# Designing a minibinder for a Campylobacter concisus periplasmic protein

How does a small protein grip a helical surface rich in methionine, leucine and alanine? It must cover these greasy side chains while accommodating the polar groups among them. That is the problem posed by this site on a periplasmic protein from Campylobacter concisus, of which the sequence may represent one domain.

Target sequence: MKKVLLFLAVIALNVSAVTSEEVEKSWDNMVNAMAEMRPVYTMKYANELRNQCLKGENCLACEKFIKIPIAAAGLAKFSDSKLGTKLLGMVESYANKIYDHGCHKIGCKAICDLAK

Starting binder: MTKEQIQYLILLEFVFRSNMKNDPEASEKEKKKNKEFLDVFGEYIMEQIEKAGLTEVEELVEKLKKIFADIDGDTEKDAEKAMKTFKEKVKAAQ

Backbone model:
């Protein structure tokens, strides 16, 4: 009786679980949309990754999603201007929120290792 | 910054804007910080456009920011059209 209830609870928890295949598809779709300069599709697939990381609590999704602010940080560093420095700080703050979620809330080893 | 890098920078701003718009659990404090983030991001894009000598594109980037900020029913469609026009104007300015 207790094992059946635990089994059903595990199944119920996994019914809406995000899979690695779904994450890779969303990532690949986003990269392709960016290469085609399609802002609407880029936004759609990036939002899928966001939800897969934050709501789905999927480690691979967070590993992909954090690359977005990392890419923005790279472009913010391109210019040695006050505005670029300010943007970099804000982008890093945004990335730190994803880091805290992935590393400290979910316990994703790969995310925690980014700090090293 | 190259014209291609600026195009990616604009795409990234749209991504951040969309992600922040679609966060129904954002507090009023977070919404204010998000607005400040997007404003700084847009100013940085304008700075890079100016430094790249793409003055003809600056008006279009301001239009893109206004279209997305209004968040009306056709904003996504207008953003797609504006980005296509941006790419064409940057190419023509070569």
């Amino acid at each position: 009786m207790k094992k059946v209830l635990l089994f059903l609870a595990v199944i119920a928890l996994n019914v809406s679980a995000v899979t690695s295949e779904e994450v890779e598809k969303s990532w690949d779709n986003m990269v392709n949309a960016m290469a085609e300069m399609r802002p609407v599709y880029t936004m759609k697939y990036a939002n899928e990754l966001r939800n897969q990381c934050l709501k789905g609590e999927n480690c691979l999704a967070c590993e992909k999603f954090i690359k977005i602010p990392i890419a923005a940080a790279g472009l913010a560093k391109f210019s040695d201007s006050k505005l670029g420095t300010k943007l970099l700080g804000m982008v890093e703050s945004y990335a730190n929120k994803i880091y805290d979620h992935g590393c400290h809330k979910i316990g994703c080893k790969a995310i925690c290792d980014l700090a090293k | 910054m190259t014209k291609e890098q600026i195009q990616y920078l604009i795409l990234l701003e749209f991504v951040f804007r969309s992600n922040m718009k679609n966060d129904p659990e954002a507090s009023e404090k977070e919404k204010k910080k998000n607005k400040e983030f997007l404003d700084v991001f847009g100013e940085y894009i304008m700075e890079q456009i100016e430094k790249a000598g793409l003055t003809e594109v600056e008006e279009l980037v301001e239009k893109l920011k206004k279209i997305f900020a209004d968040i009306d029913g056709d904003t996504e469609k207008d953003a797609e059209k504006a980005m296509k026009t941006f790419k064409e104007k940057v190419k023509a300015a070569q």

All structures and binding effects here are computational predictions, with no experimental measurements behind them. Every swap is in the binder, and each mutant is compared with the parent sequence, the best design so far.

## F37L and E43L

Problem: What do two leucines do in helix 2?

Solution: Predicted affinity is about unchanged. L37 keeps the phenylalanine's contact with target M90 but loses target V91, while L43 touches target L83 as the glutamate does. The parent stays.

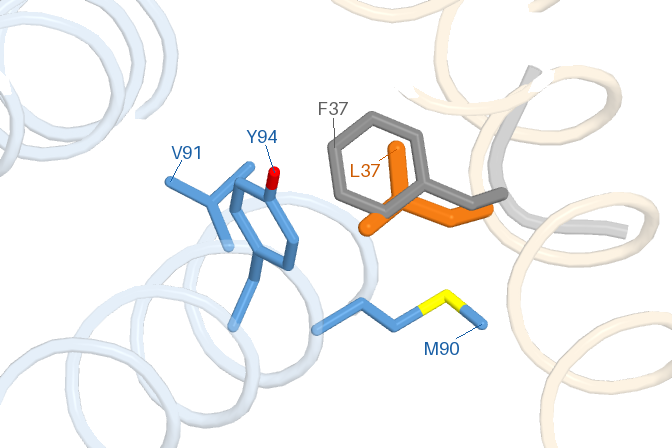
F37L beside target M90, V91 and Y94, with the old side chain gray, the new one orange and target residues blue. The close-ups each come from a single predicted structure, whose polar contacts are dashed; some don't hold up in repeat predictions, and the text doesn't count them.

## Q7N and Y44A

Problem: What follows from shortening these side chains?

Solution: Predicted affinity decreases sharply, with no reliable pose. In the parent, Q7 touches target M37, while Y44 hydrogen-bonds to the backbone of target L75 and A76 and lies against target A76, S79, L83, G84 and L87. Losing that ring is the likelier cause, though neither swap is isolated.

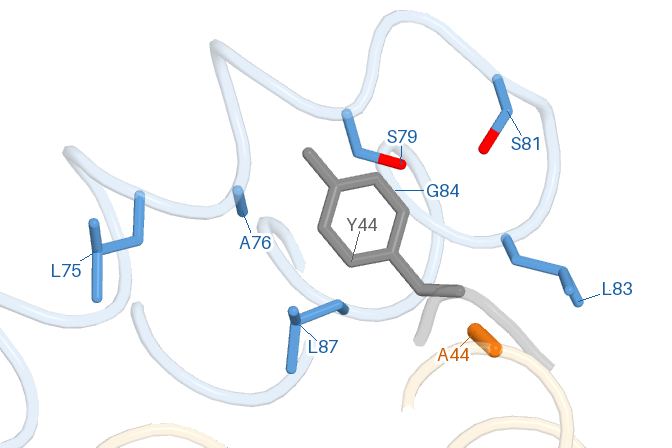
Y44A near target L75, A76, L83 and L87.

## F41N and E80D

Problem: Can smaller, polar residues serve here?

Solution: The mutant is predicted to bind far more weakly and has no dependable pose. Asparagine probably suits target A72 and L87 poorly compared with F41, and the shorter D80 may miss E80's salt bridge to target R38.

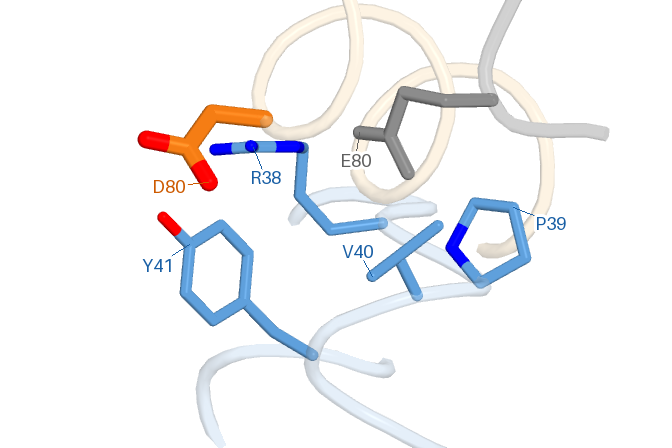
E80D overlaid on the parent's pose, near target R38 and P39.

## N19F and A79S

Problem: What do an added ring and hydroxyl bring?

Solution: Predicted affinity increases. N19, in helix 1, touches only target R50, whereas F19 reaches target A46, N47, R50, F65, I68 and Y94. Binder N22 gains a hydrogen bond to target N47, though some neighboring contacts disappear. Binder S79 only grazes the target, so burial of the ring is the more plausible explanation. This mutant becomes the parent.

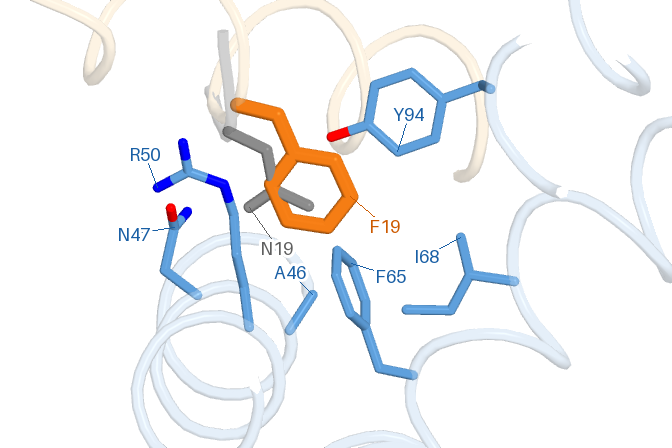
N19F among target A46, R50, F65, I68 and Y94.

## F19L and N22S

Problem: How does helix 1 respond to smaller residues?

Solution: Predicted binding hardly changes. L19 loses target I68 and Y94, but its backbone hydrogen-bonds to target R50. S22 keeps the bond to target N47 and adds one to R50. Gains and losses apparently balance, and the parent stays.

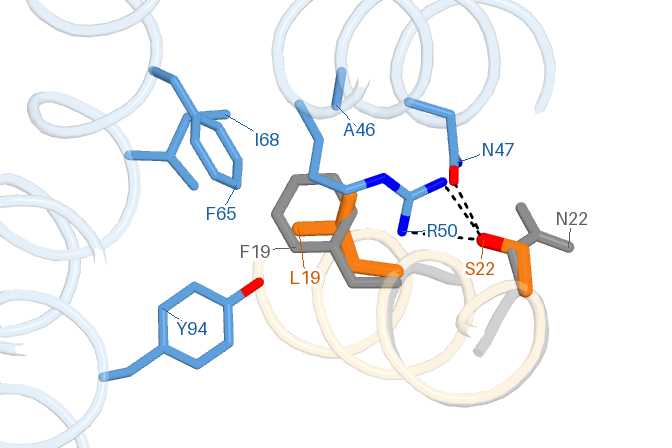
F19L and N22S near target N47, R50 and F65.

## S18P and F37K

Problem: What happens with proline in helix 1 and lysine in helix 2?

Solution: The pair is predicted to impair binding severely, leaving no trustworthy pose. Proline may distort the helix where S18 touches target M43 and hydrogen-bonds to N47. Lysine would bring charge to F37's nonpolar site by target L87, M90 and V91.

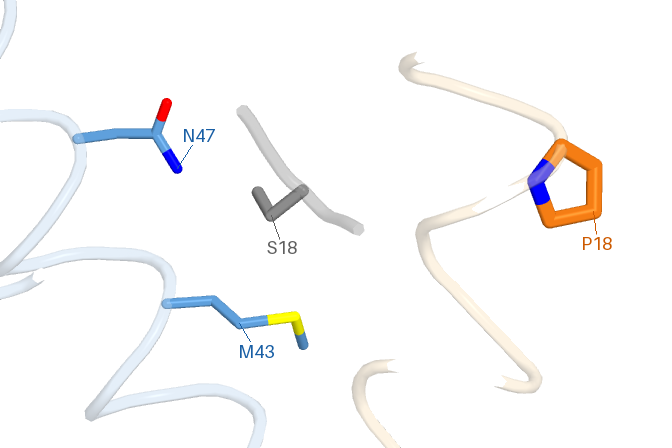
S18P overlaid on the parent's pose, beside target M43 and N47.

## Q7W and F16Y

Problem: How do these larger residues fare in helix 1?

Solution: Predicted affinity decreases greatly. W7 still touches target M37, but Y16 loses the phenylalanine's contacts with target I68 and P69, keeping only Y94, and the binder shifts. The hydroxyl may fit this nonpolar spot badly, although tryptophan could contribute.

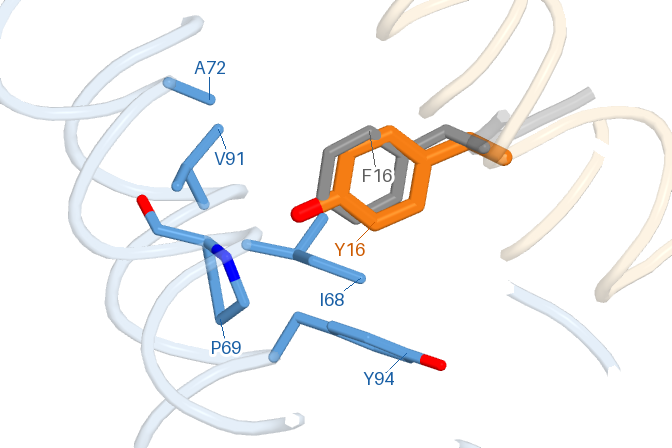
F16Y near target I68, P69 and Y94.

## V40W and M83W

Problem: What do tryptophans do in helices 2 and 4?

Solution: The mutant is predicted to bind much more weakly, with no credible pose. V40 already sits against target K86, L87 and M90, and binder M83 against target P39, so either bulky ring may crowd the interface.

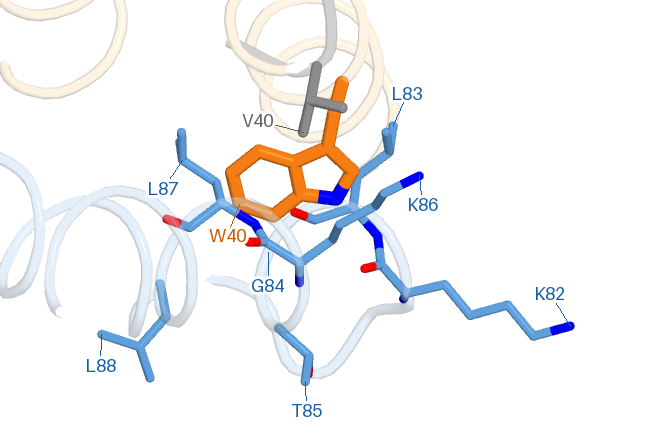
V40W overlaid on the parent's pose, near target L83, K86 and L87.

## Q7K and Y44F

Problem: What comes of adding a charge and removing a hydroxyl?

Solution: Predicted affinity holds steady. K7 keeps the contact with target M37. F44 loses the tyrosine's backbone hydrogen bonds but still covers target A76, S79, L83, G84 and L87, suggesting that the ring does most of the work here. The parent stays.

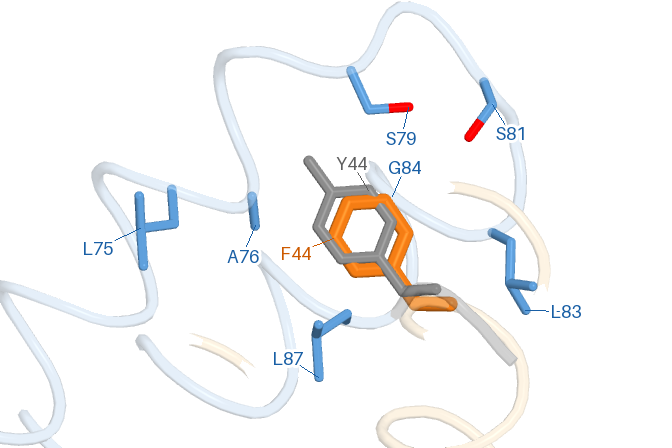
Y44F near target A76, S79, L83 and L87.

## F19L and Y44F

Problem: How do these two swaps combine?

Solution: Binding is predicted to stay about the same. L19 again trades target I68 and Y94 for a backbone bond to R50, and F44 keeps most of the tyrosine's packing. Binder F16 and M20 gain contacts with target A72 and Y94, respectively, perhaps compensating. Neither swap is kept.

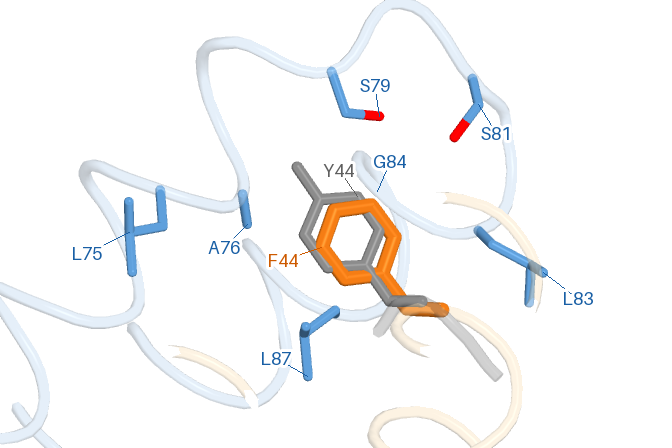
Y44F beside target L75, A76, G84 and L87.

## Q7K and E76D

Problem: What if the lysine accompanies a shorter acid in helix 4?

Solution: Predicted affinity is essentially level. K7 again meets target M37, while D76 only brushes target V40, suggesting that the glutamate's contact there matters little. The parent stays.

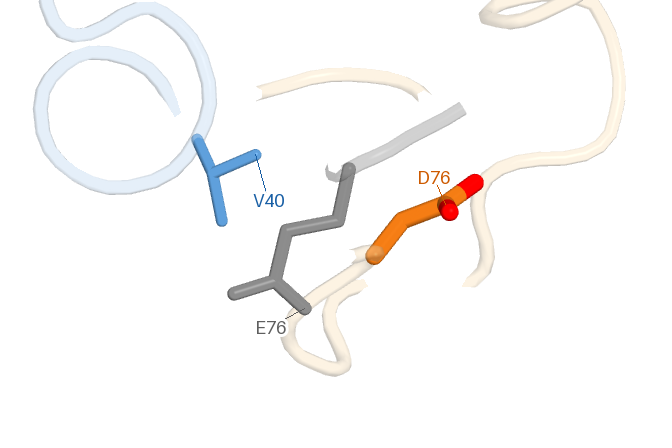
E76D beside target V40.

## E36D and I71P

Problem: What do a shorter acid in helix 2 and a loop proline do?

Solution: The mutant is predicted to bind more tightly. The contacts do not readily explain this: D36 loses the glutamate's salt bridge to target K86 and only skims M90, and position 71 has no lasting target contact before or after. Proline might stiffen the loop, perhaps helping binder T75 make its new contact with target M43. Both swaps enter the parent.

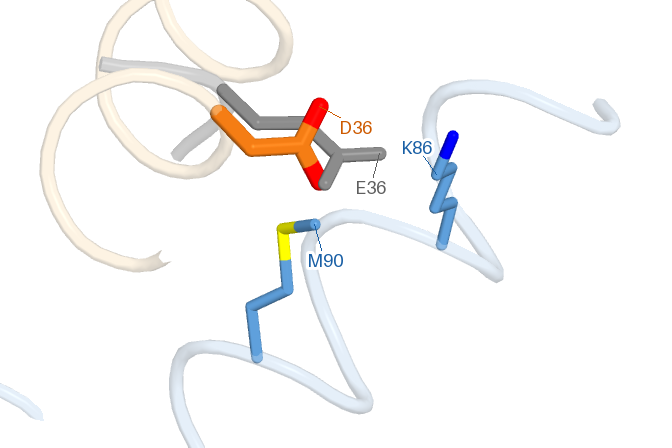
E36D near target K86 and M90.

## F37L and E43L

Problem: How does this pair fare in the new parent?

Solution: Predicted affinity decreases steeply. L37 exchanges target V91 for K86, L43 loses steady contact with target L83, and binder F16 leaves target I68. The same pair is neutral in the starting design, so its effect appears to depend on the surrounding sequence.

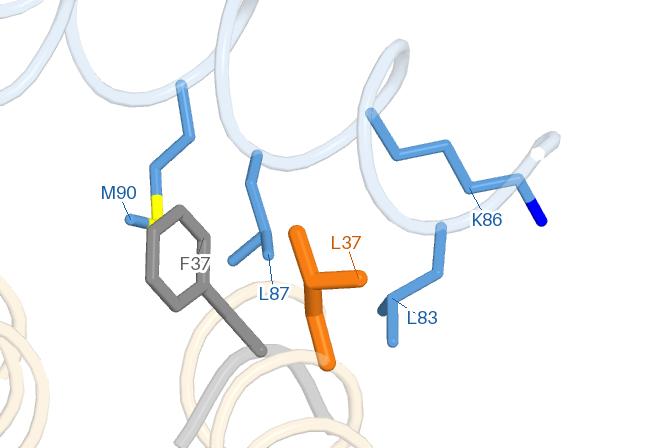
F37L near target K86, L87 and M90, with the parent overlaid on the new pose.

## F37L and Y44F

Problem: What if both aromatic residues change together?

Solution: This is predicted to impair binding greatly. The binder shifts, L37 again loses target V91, and F44 retains only target S79 and L83, without the hydrogen bonds. Each swap is tolerated in an earlier parent, so the combination or the changed background may be responsible.

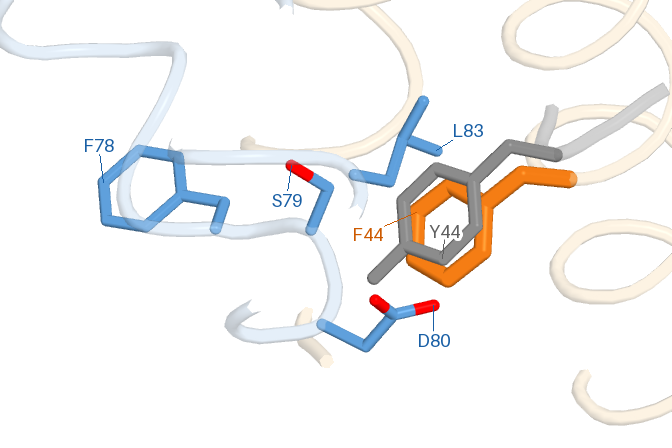
Y44F near target F78, S79 and L83, with the parent overlaid on the new pose.

## K29E and E43L

Problem: What follows from reversing one charge and removing another in helix 2?

Solution: Predicted affinity decreases. Position 29 has no persistent target contact either way, and L43 still touches target L83, so the contacts leave the loss unexplained.

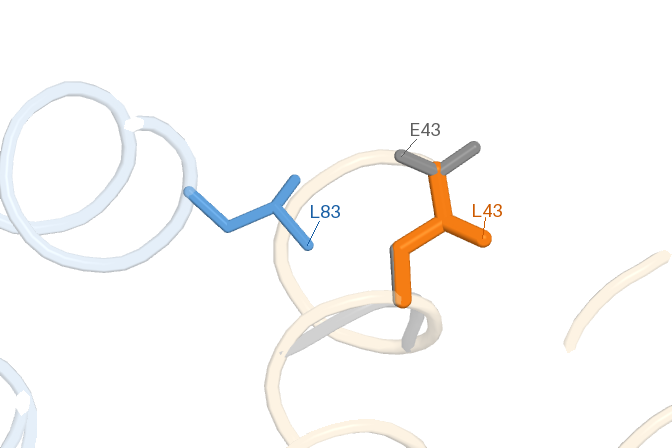
E43L beside target L83.

## E43L and K77L

Problem: What if leucines replace two charged residues?

Solution: The mutant is predicted to bind more weakly. L43 keeps target L83 and position 77 remains without steady contact, but binder T75, E76 and S79 lose target M43, V40 and P39, respectively. Helix 4 may sit less well. Every E43L mutant of this parent loses predicted affinity, though none isolates the swap.

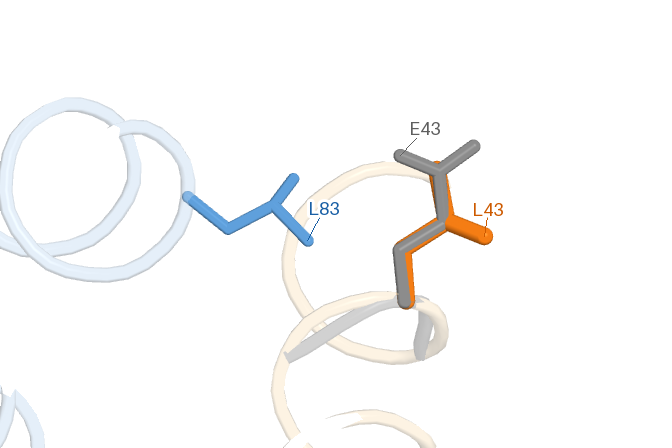
E43L next to target L83.

## L9R and S79A

Problem: What do arginine in helix 1 and a restored alanine in helix 4 do?

Solution: Predicted affinity decreases drastically, and no convincing pose emerges. L9 rests against target L75, and binder S79 against target P39. Since the starting design docks with alanine at 79, placing charge against the target's leucine seems the likelier cause.

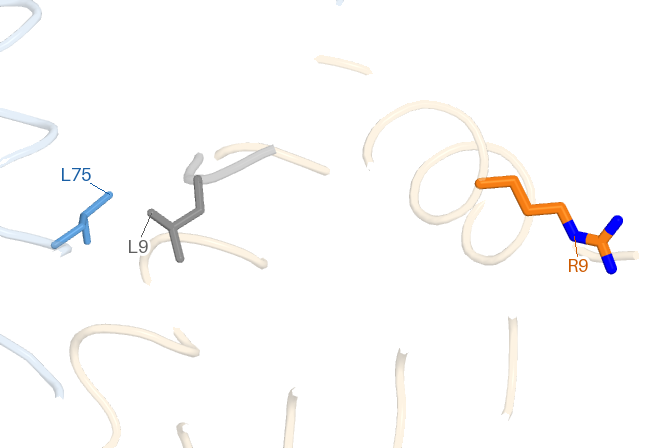
L9R overlaid on the parent's pose, beside target L75.

## F41Y and M83W

Problem: How does the interface respond to enlarging these residues?

Solution: Much weaker binding is predicted, without a reliable pose. Y41 adds a hydroxyl where phenylalanine meets target L87, and W83 replaces a flexible methionine lying against target M37 and P39. Either could fit poorly.

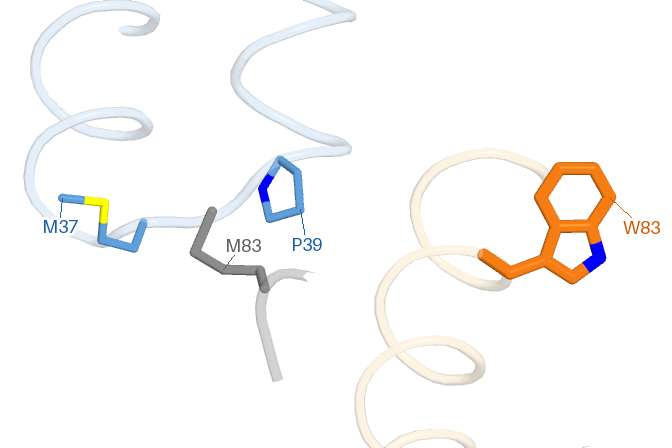
M83W overlaid on the parent's pose, near target M37 and P39.

## F41R and Y44L

Problem: Can nonaromatic residues replace these helix 2 rings?

Solution: Predicted affinity decreases heavily. The binder adopts a different pose in which neither new residue holds a target contact. The rings' packing around target L87, and Y44's backbone bonds, are lost, suggesting that at least one ring anchors this helix.

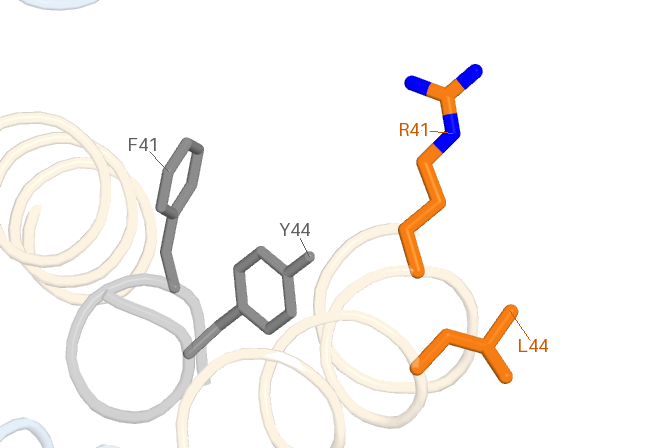
F41R and Y44L, with the parent overlaid on the new pose and no target residue close enough to draw.

## The resulting design

The best design carries N19F, A79S, E36D and I71P. It is predicted to bind far more tightly than the start, with a confidently modelled interface.

Final binder: MTKEQIQYLILLEFVFRSFMKNDPEASEKEKKKNKDFLDVFGEYIMEQIEKAGLTEVEELVEKLKKIFADPDGDTEKDSEKAMKTFKEKVKAAQ

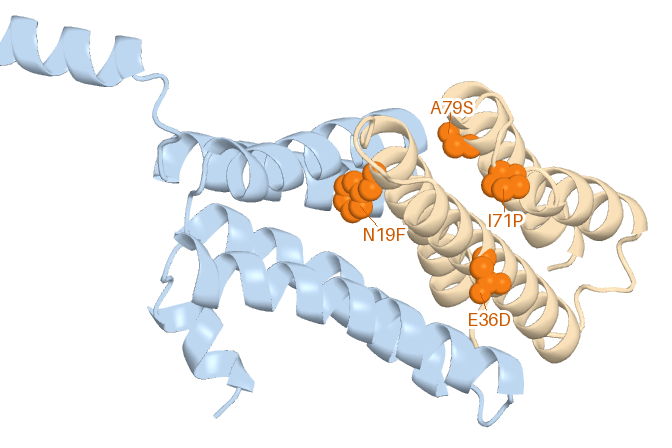
The final complex, with the target pale blue, the binder pale orange and side chains that differ from the start as orange spheres.

## What this target wants

The predictions favor a broad nonpolar face, although paired swaps make individual assignments tentative. In helix 1, they favor L9 against target L75, F16 against target I68 and P69, and phenylalanine or leucine at 19 near target A46, R50 and F65. Small polar residues at 18 and 22 hydrogen-bond to target N47.

In helix 2, they favor F37 and F41 against the target's L87 region, a compact V40, and an aromatic ring at 44, most safely tyrosine, which also bonds to the target backbone. They support keeping E43, binder M83 against target M37 and P39, and D36 together with P71.

The predictions argue against charged or polar replacements at 9, 16, 37 and 41, tryptophan at 40 or 83, proline at 18, and losing the ring at 44. They also caution that swaps tolerated in one parent can be costly in another.